Varying a minibinder against the sporulation protein YabP

The binder covers a mostly β-strand surface of YabP, a sporulation protein from Eubacteriales. This surface offers an exposed strand edge, a hydrophobic patch of valine, leucine and phenylalanine side chains, and a rim of charged residues. All structures and outcomes described here are computed predictions, and none has been tested in the laboratory.

Target sequence: MDVKKDVVLSSNKPSNLTIENRANLSVTGVVEVIRFNEDEINLNTTMGKLTIKGKDLKMNKLDVENGDVIISGTIDSCIYSSSKREKESIIERLFR

Starting binder, 89 residues: SPLFKRRVWRLRLLLVLDPDAPPSKELMREMEEIMNEFFRIFRMVAADPGIDVEKVRREMDKLKERARKLTEKNPGLSIKISFSVREVN

Predicted structure:
Amino acid sequence: MDVKKDVVLSSNKPSNLTIENRANLSVTGVVEVIRFNEDEINLNTTMGKLTIKGKDLKMNKLDVENGDVIISGTIDSCIYSSSKREKESIIERLFR
Amino acid sequence: SPLFKRRVWRLRLLLVLDPDAPPSKELMREMEEIMNEFFRIFRMVAADPGIDVEKVRREMDKLKERARKLTEKNPGLSIKISFSVREVN
């Protein structure tokens, strides 16, 4: 029996990152919130894991149905650390 | 035969925090715990196609009650949690 999931998190949605004034950050294509505190926010997105570091970070909106997150605070860095390329490399070896 | 029945699940979480009401560290921790619990339930459903629907309902109801208590204490915070399931052929 297959369980079809119409989960709010959409893995085929584009993932975009918008930063305004290093103070407001909007992320689309969010699959899951891994970690959230005033210094660090970790998100799984359709383009990989995104780590946001800063000061006084807060999550103003989490919409799991649409995969949208709005973050405010002082943003120091935004870094993607788990890429599709790493997973594709492993899959390419298994195919041959 | 029952091999043609399928379930379609929808698990929804919408969390909105008033941008003019900076959250305390405790509120942020409680918001993270609610988010973590939601995704735990989601993975539980994903991992077990035949999971008891009433077990999932009980888990979601506990989470809804936790979210309700948090929003009562924090008027700038809104949390909506729901799920549905239906069988299709």

In the starting design, Leu13, Leu15 and Leu17 of the binder's first strand form backbone hydrogen bonds with target Val64, Leu62 and Asn60. The binder's first helix lies across target Val33 and Phe36. Each variant is made from the running best, initially this design, and compared with it.

1. Changing methionine 35 to isoleucine, in the first helix, puts the variant ahead in the prediction. Methionine touches target Val33, Phe36, Met59 and Leu62. Isoleucine keeps all but Met59, and binder Glu32 loses its hydrogen bond to the backbone of target Phe36. The contacts alone do not explain the gain, though a stiffer hydrophobic side chain may settle on this patch at less cost. Ile35 is carried forward.

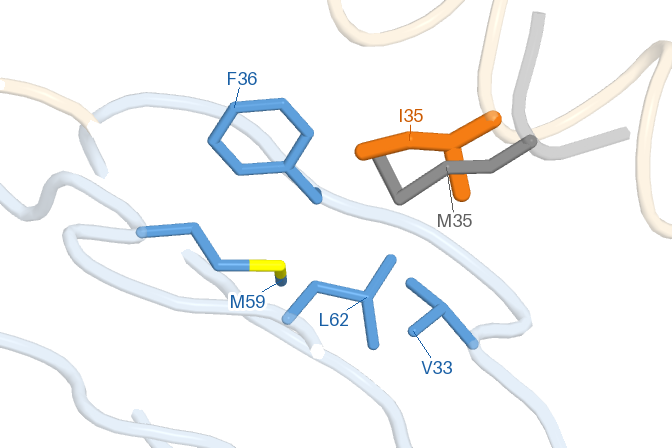
Methionine 35 to isoleucine, with the old side chain in gray, the new one in orange, and target Val33, Phe36, Met59 and Leu62 in blue. In every panel, a dashed line is a polar contact in that particular model; only those that persist from model to model count as bonds in the text.

2. Leucine 13 to methionine, in the first strand, leaves computed binding about the same. Both side chains rest on target Leu62 and Val64, and the backbone bond to Val64 persists, so either seems to cover this nonpolar spot adequately. The running best keeps Leu13.

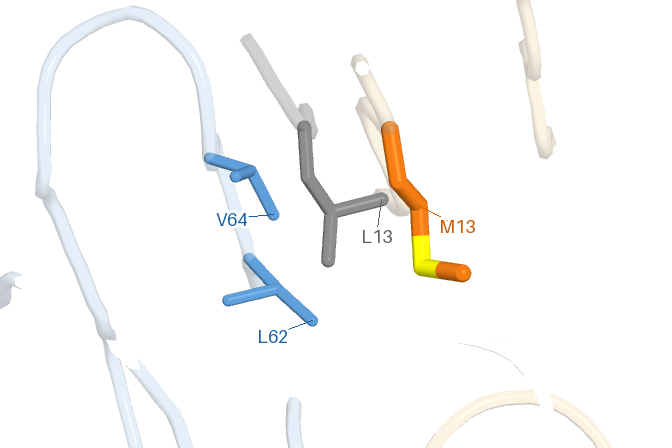
Leucine 13 to methionine, beside target Leu62 and Val64.

3. With leucine 14 to isoleucine, the variant comes out far behind in the prediction. Leucine lies against target Lys61 and Asp63, but the variant cannot be placed reliably on the target, so there are no new contacts to explain the drop. Leu14 stays.

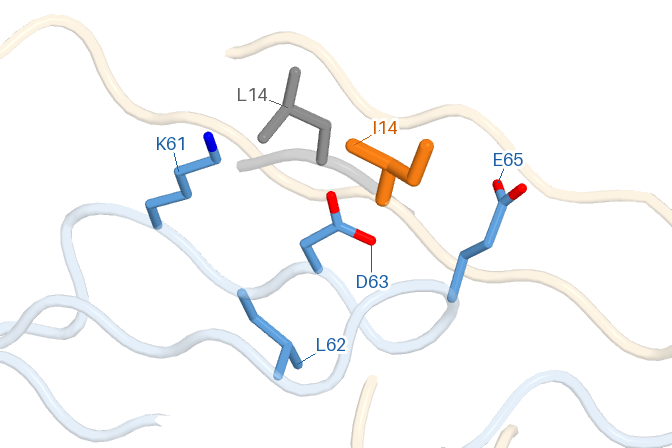
Leucine 14 to isoleucine, with target Lys61, Leu62, Asp63 and Glu65.

4. Valine 8 to isoleucine comes out level in the prediction. This strand valine only grazes target Asp6 and Val8, and isoleucine makes no lasting contact. The extra carbon apparently has nothing to cover, and the change is dropped.

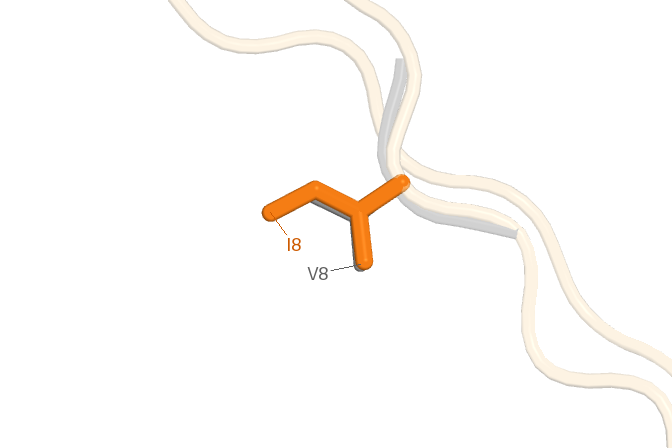
Valine 8 to isoleucine, with the old binder laid onto the new pose and no target residue near enough to draw.

5. Changing asparagine 36 to leucine, in the first helix, makes computed binding go up. Asparagine brushes target Ile34, while leucine lightly touches both Val33 and Ile34. Binder Glu32 also regains its bond to the backbone of target Phe36. A nonpolar side chain plausibly suits these hydrophobic neighbors better than an amide, which is costly to remove from water. Leu36 joins the running best.

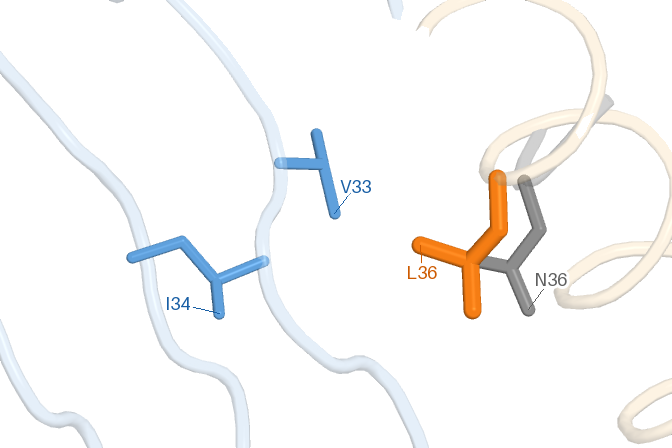
Asparagine 36 to leucine, beside target Val33 and Ile34.

6. Leucine 15 to phenylalanine comes out behind in the prediction. The backbone bond to target Leu62 remains, and the ring adds packing against that residue. However, binder Leu17 loses its backbone bond to target Asn60, and binder Lys25 no longer rests on target Glu38. The bulkier ring may gain its contact by displacing other parts of the interface. Leu15 is retained.

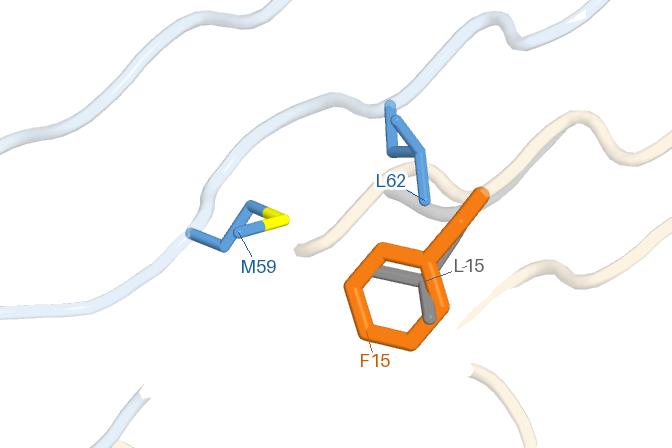
Leucine 15 to phenylalanine, with target Met59 and Leu62.

7. Arginine 7 to phenylalanine and phenylalanine 42 to arginine are made together, and computed binding goes up. On the strand, position 7 trades a faint contact with target Asp6 for one with target Lys5. On the helix, Arg42 keeps the packing that phenylalanine has on target Val7 and adds a hydrogen bond to the backbone of target Val31. Arginine can pack with its stem while bonding with its tip, which may help, but neither change is tested alone. Both are carried forward.

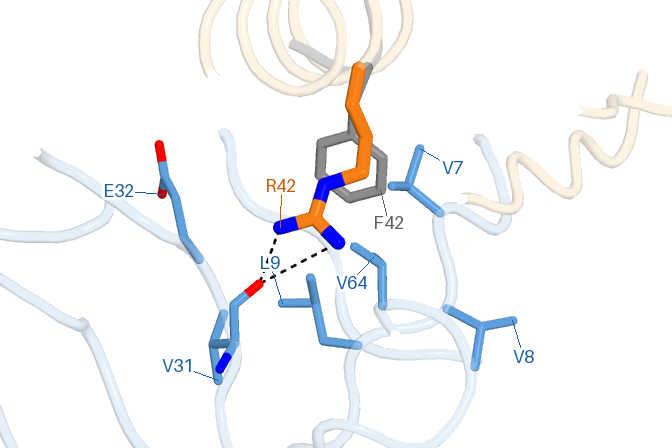
Phenylalanine 42 to arginine, with target Val7, Leu9, Val31 and Glu32 among the residues drawn.

8. Computed binding holds steady with arginine 43 to glutamate. The helix arginine forms a salt bridge with target Glu32, whereas glutamate pairs with target Arg93, and binder Arg42 takes over the bridge to target Glu32. This exchange of partners may be why reversing the charge is tolerated. The running best keeps Arg43.

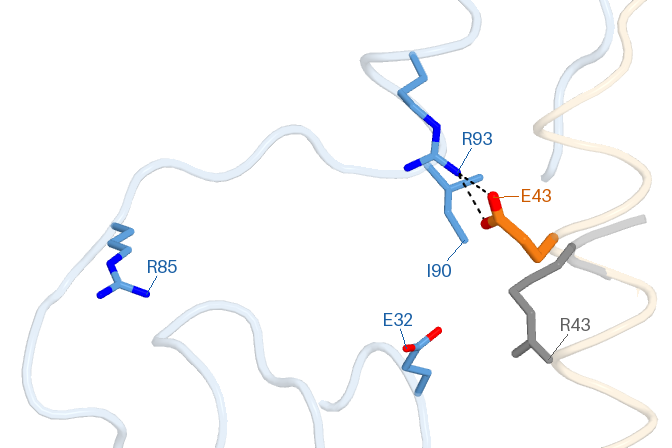
Arginine 43 to glutamate, with target Glu32, Arg85, Ile90 and Arg93.

9. Combining glutamate 32 to phenylalanine with arginine 42 to phenylalanine sends computed binding sharply down. Binder Phe32 spreads over target Ile34, Arg35 and Phe36 but cannot make glutamate's hydrogen bond to the Phe36 backbone. Binder Phe42 touches target Leu9 instead of Val7 and lacks the bond to target Val31. New contacts between the two chains' N-terminal segments do not make up the difference. Lost polar contacts or poorly fitting rings could be responsible, and the two changes cannot be separated. Neither is kept.

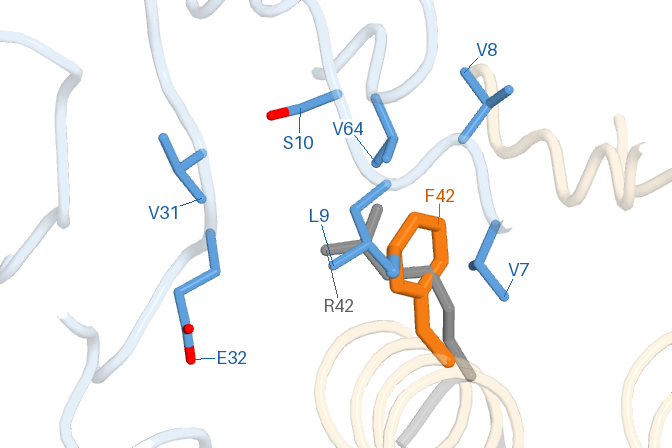
Arginine 42 to phenylalanine, with target residues including Val7, Leu9, Val31 and Glu32.

10. Isoleucine 51 to valine makes little difference in the prediction. Neither side chain holds a contact with the target from this loop position, so trimming a carbon has little to act on. Ile51 stays.

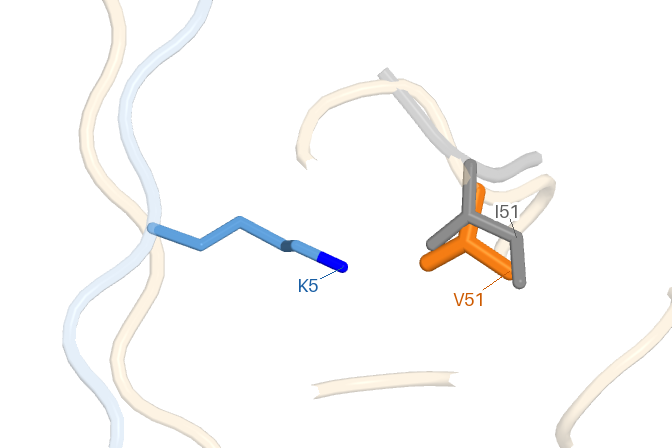
Isoleucine 51 to valine, with target Lys5.

11. With phenylalanine 39 to tyrosine, computed binding is essentially unchanged. Both rings reach from the helix to target Glu32, Val33 and Val64, and tyrosine adds a hydrogen bond to the Val33 backbone. That bond may only repay the cost of taking the hydroxyl out of water. Phe39 is retained.

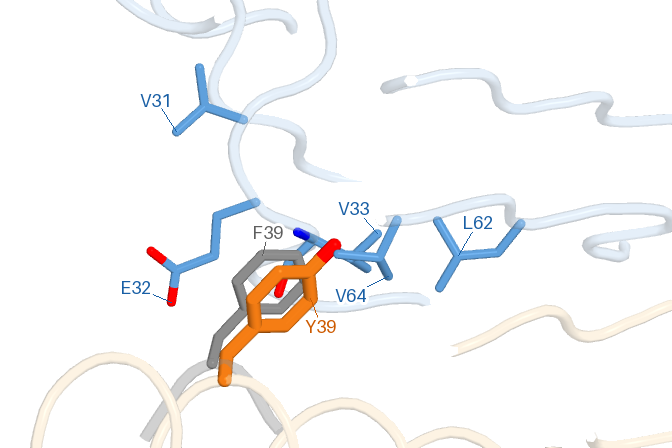
Phenylalanine 39 to tyrosine, among target Val31, Glu32, Val33, Leu62 and Val64.

12. Valine 8 to isoleucine, now made on the current running best, comes out even in the prediction. Valine's glancing contact with target Asp6 disappears and nothing steady replaces it, which suggests that this side chain contributes little. The binder keeps Val8.

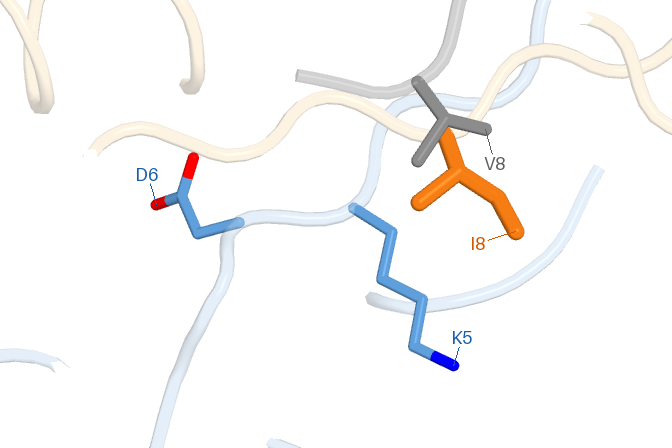
Valine 8 to isoleucine, with target Lys5 and Asp6.

13. Changing arginine 12 to lysine leaves computed binding about where it is. Either strand residue lies against target Glu65 and forms a salt bridge with it, so a long, positive side chain seems sufficient. Arg12 stays.

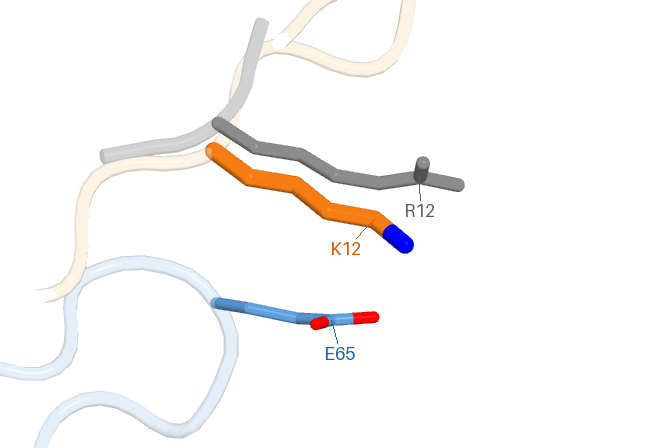
Arginine 12 to lysine, beside target Glu65.

14. Proline 49 to glutamate roughly ties with the running best in the prediction. The loop proline just reaches target Lys5, and glutamate finds no stable partner despite that nearby positive charge. The change is not carried forward.

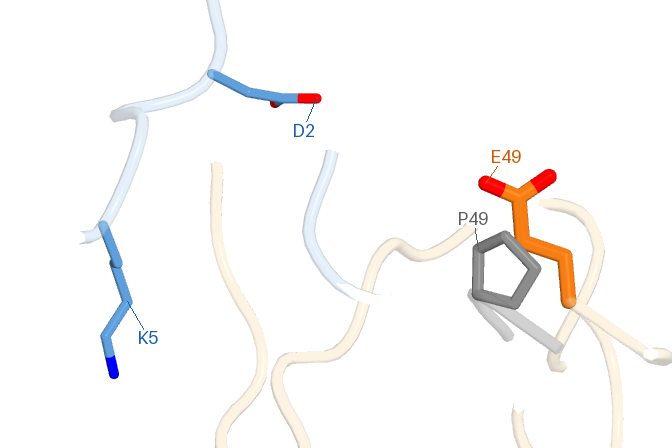
Proline 49 to glutamate, with target Asp2 and Lys5.

15. Alanine 47 to threonine has no clear effect on computed binding. Neither residue engages the target steadily from this position late in the first helix, and Ala47 remains.

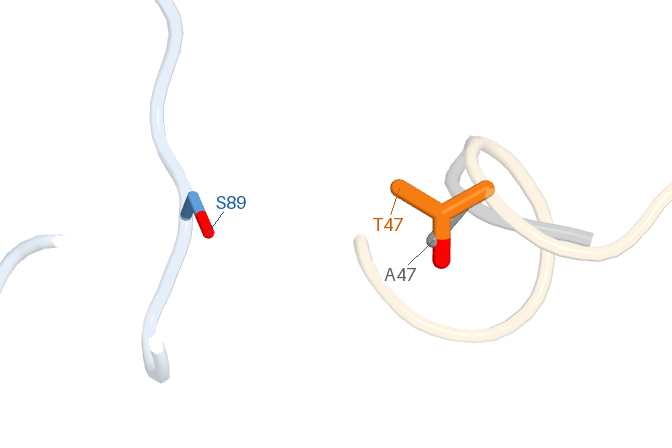
Alanine 47 to threonine, with target Ser89.

16. After changing glutamate 32 to aspartate, computed binding goes down. Aspartate still touches target Phe36 but no longer bonds to its backbone. Binder Met28 also loses its packing on target Phe36 and Asn37, although binder Ile35 gains contact with target Met59. Since the charge is the same, the shorter reach and the disturbed packing nearby are likelier causes. The binder keeps Glu32.

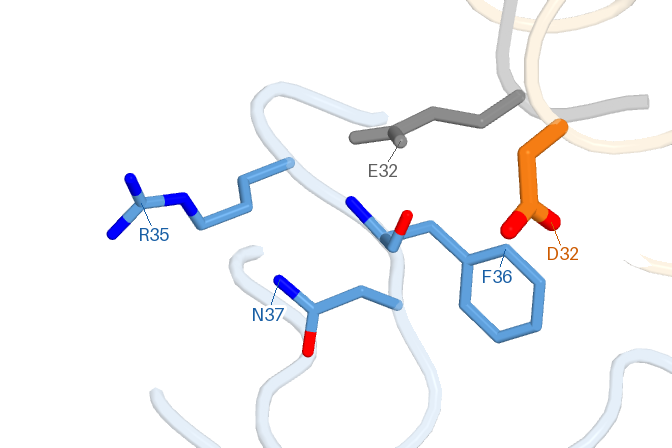
Glutamate 32 to aspartate, beside target Arg35, Phe36 and Asn37.

17. Valine 8 to lysine together with leucine 14 to isoleucine comes out level in the prediction. Binder Lys8 has no lasting contact, and Ile14 only skims target Leu62 and Asp63, where leucine packs against Asp63. The large drop in variant 3 therefore does not mean that isoleucine can never fit here. Lys8 or the changes adopted since may compensate, but the contacts do not show how. Neither change is kept.

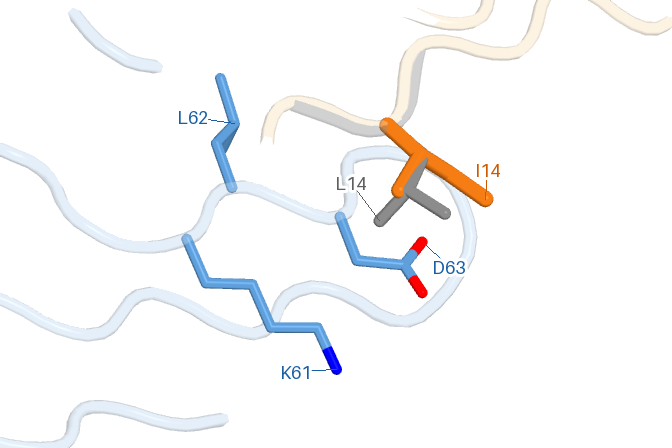
Leucine 14 to isoleucine, with target Lys61, Leu62 and Asp63.

18. Glutamate 32 to lysine leaves computed binding much the same. Lysine still lies on target Phe36 and replaces the bond to its backbone with a hydrogen bond to target Asn37. Binder Arg42 gains contact with target Leu9, while binder Lys25 loses its salt bridge to target Glu38 and binder Met28 leaves Asn37. Set beside aspartate, this suggests that length and a polar tip matter more here than the sign of the charge. The running best is unchanged.

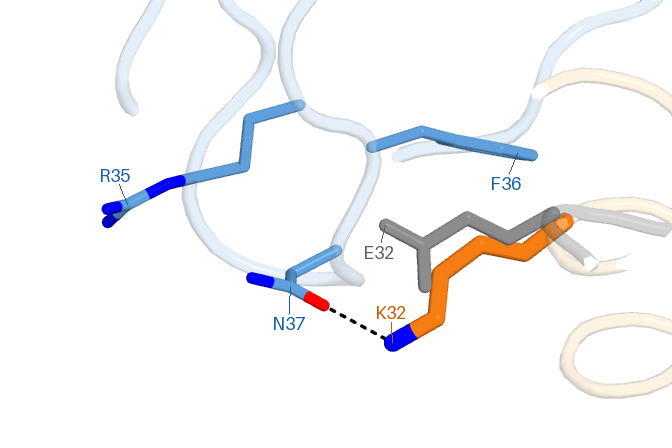
Glutamate 32 to lysine, beside target Arg35, Phe36 and Asn37.

The overall best is variant 7, which carries Phe7, Ile35, Leu36 and Arg42. It comes out far ahead of the starting design in the prediction, with a confidently modelled interface.

Final sequence: SPLFKRFVWRLRLLLVLDPDAPPSKELMREMEEIILEFFRIRRMVAADPGIDVEKVRREMDKLKERARKLTEKNPGLSIKISFSVREVN

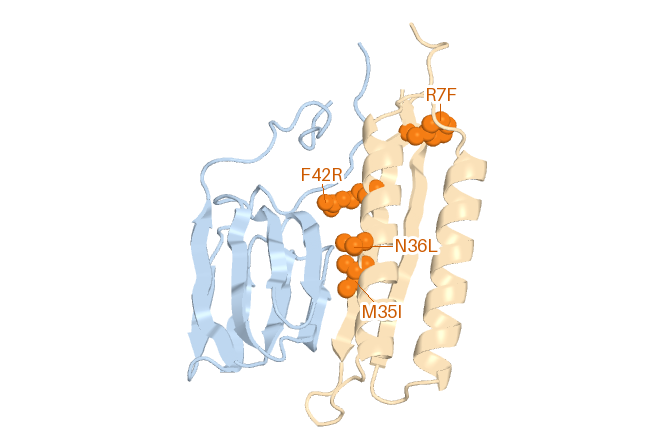
The final complex, with the target in pale blue, the binder in pale orange, and side chains that differ from the start as orange spheres.

Against this face of YabP, the predictions favor a strand that pairs with target Asn60, Leu62 and Val64 through the backbone of binder positions 17, 15 and 13. Position 13 accepts leucine or methionine, while position 15 does better with leucine than with phenylalanine. Leucine is the safer choice at 14, where the effect of isoleucine varies with the rest of the sequence. Arginine or lysine at 12 matches target Glu65.

On the helix, the predictions favor hydrophobic side chains over target Val33, Ile34, Phe36, Leu62 and Val64: isoleucine at 35, leucine at 36 and an aromatic ring at 39, alongside binder Met28, Met31 and Phe38. Around that patch they favor long side chains with polar tips, namely glutamate or lysine at 32 and arginine at 42, whose gain is seen only together with binder Phe7. Aspartate at 32 is best avoided, as is the pairing of phenylalanines at 32 and 42. The changes tried at binder positions 8, 47, 49 and 51, which scarcely meet the target, offer no predicted benefit.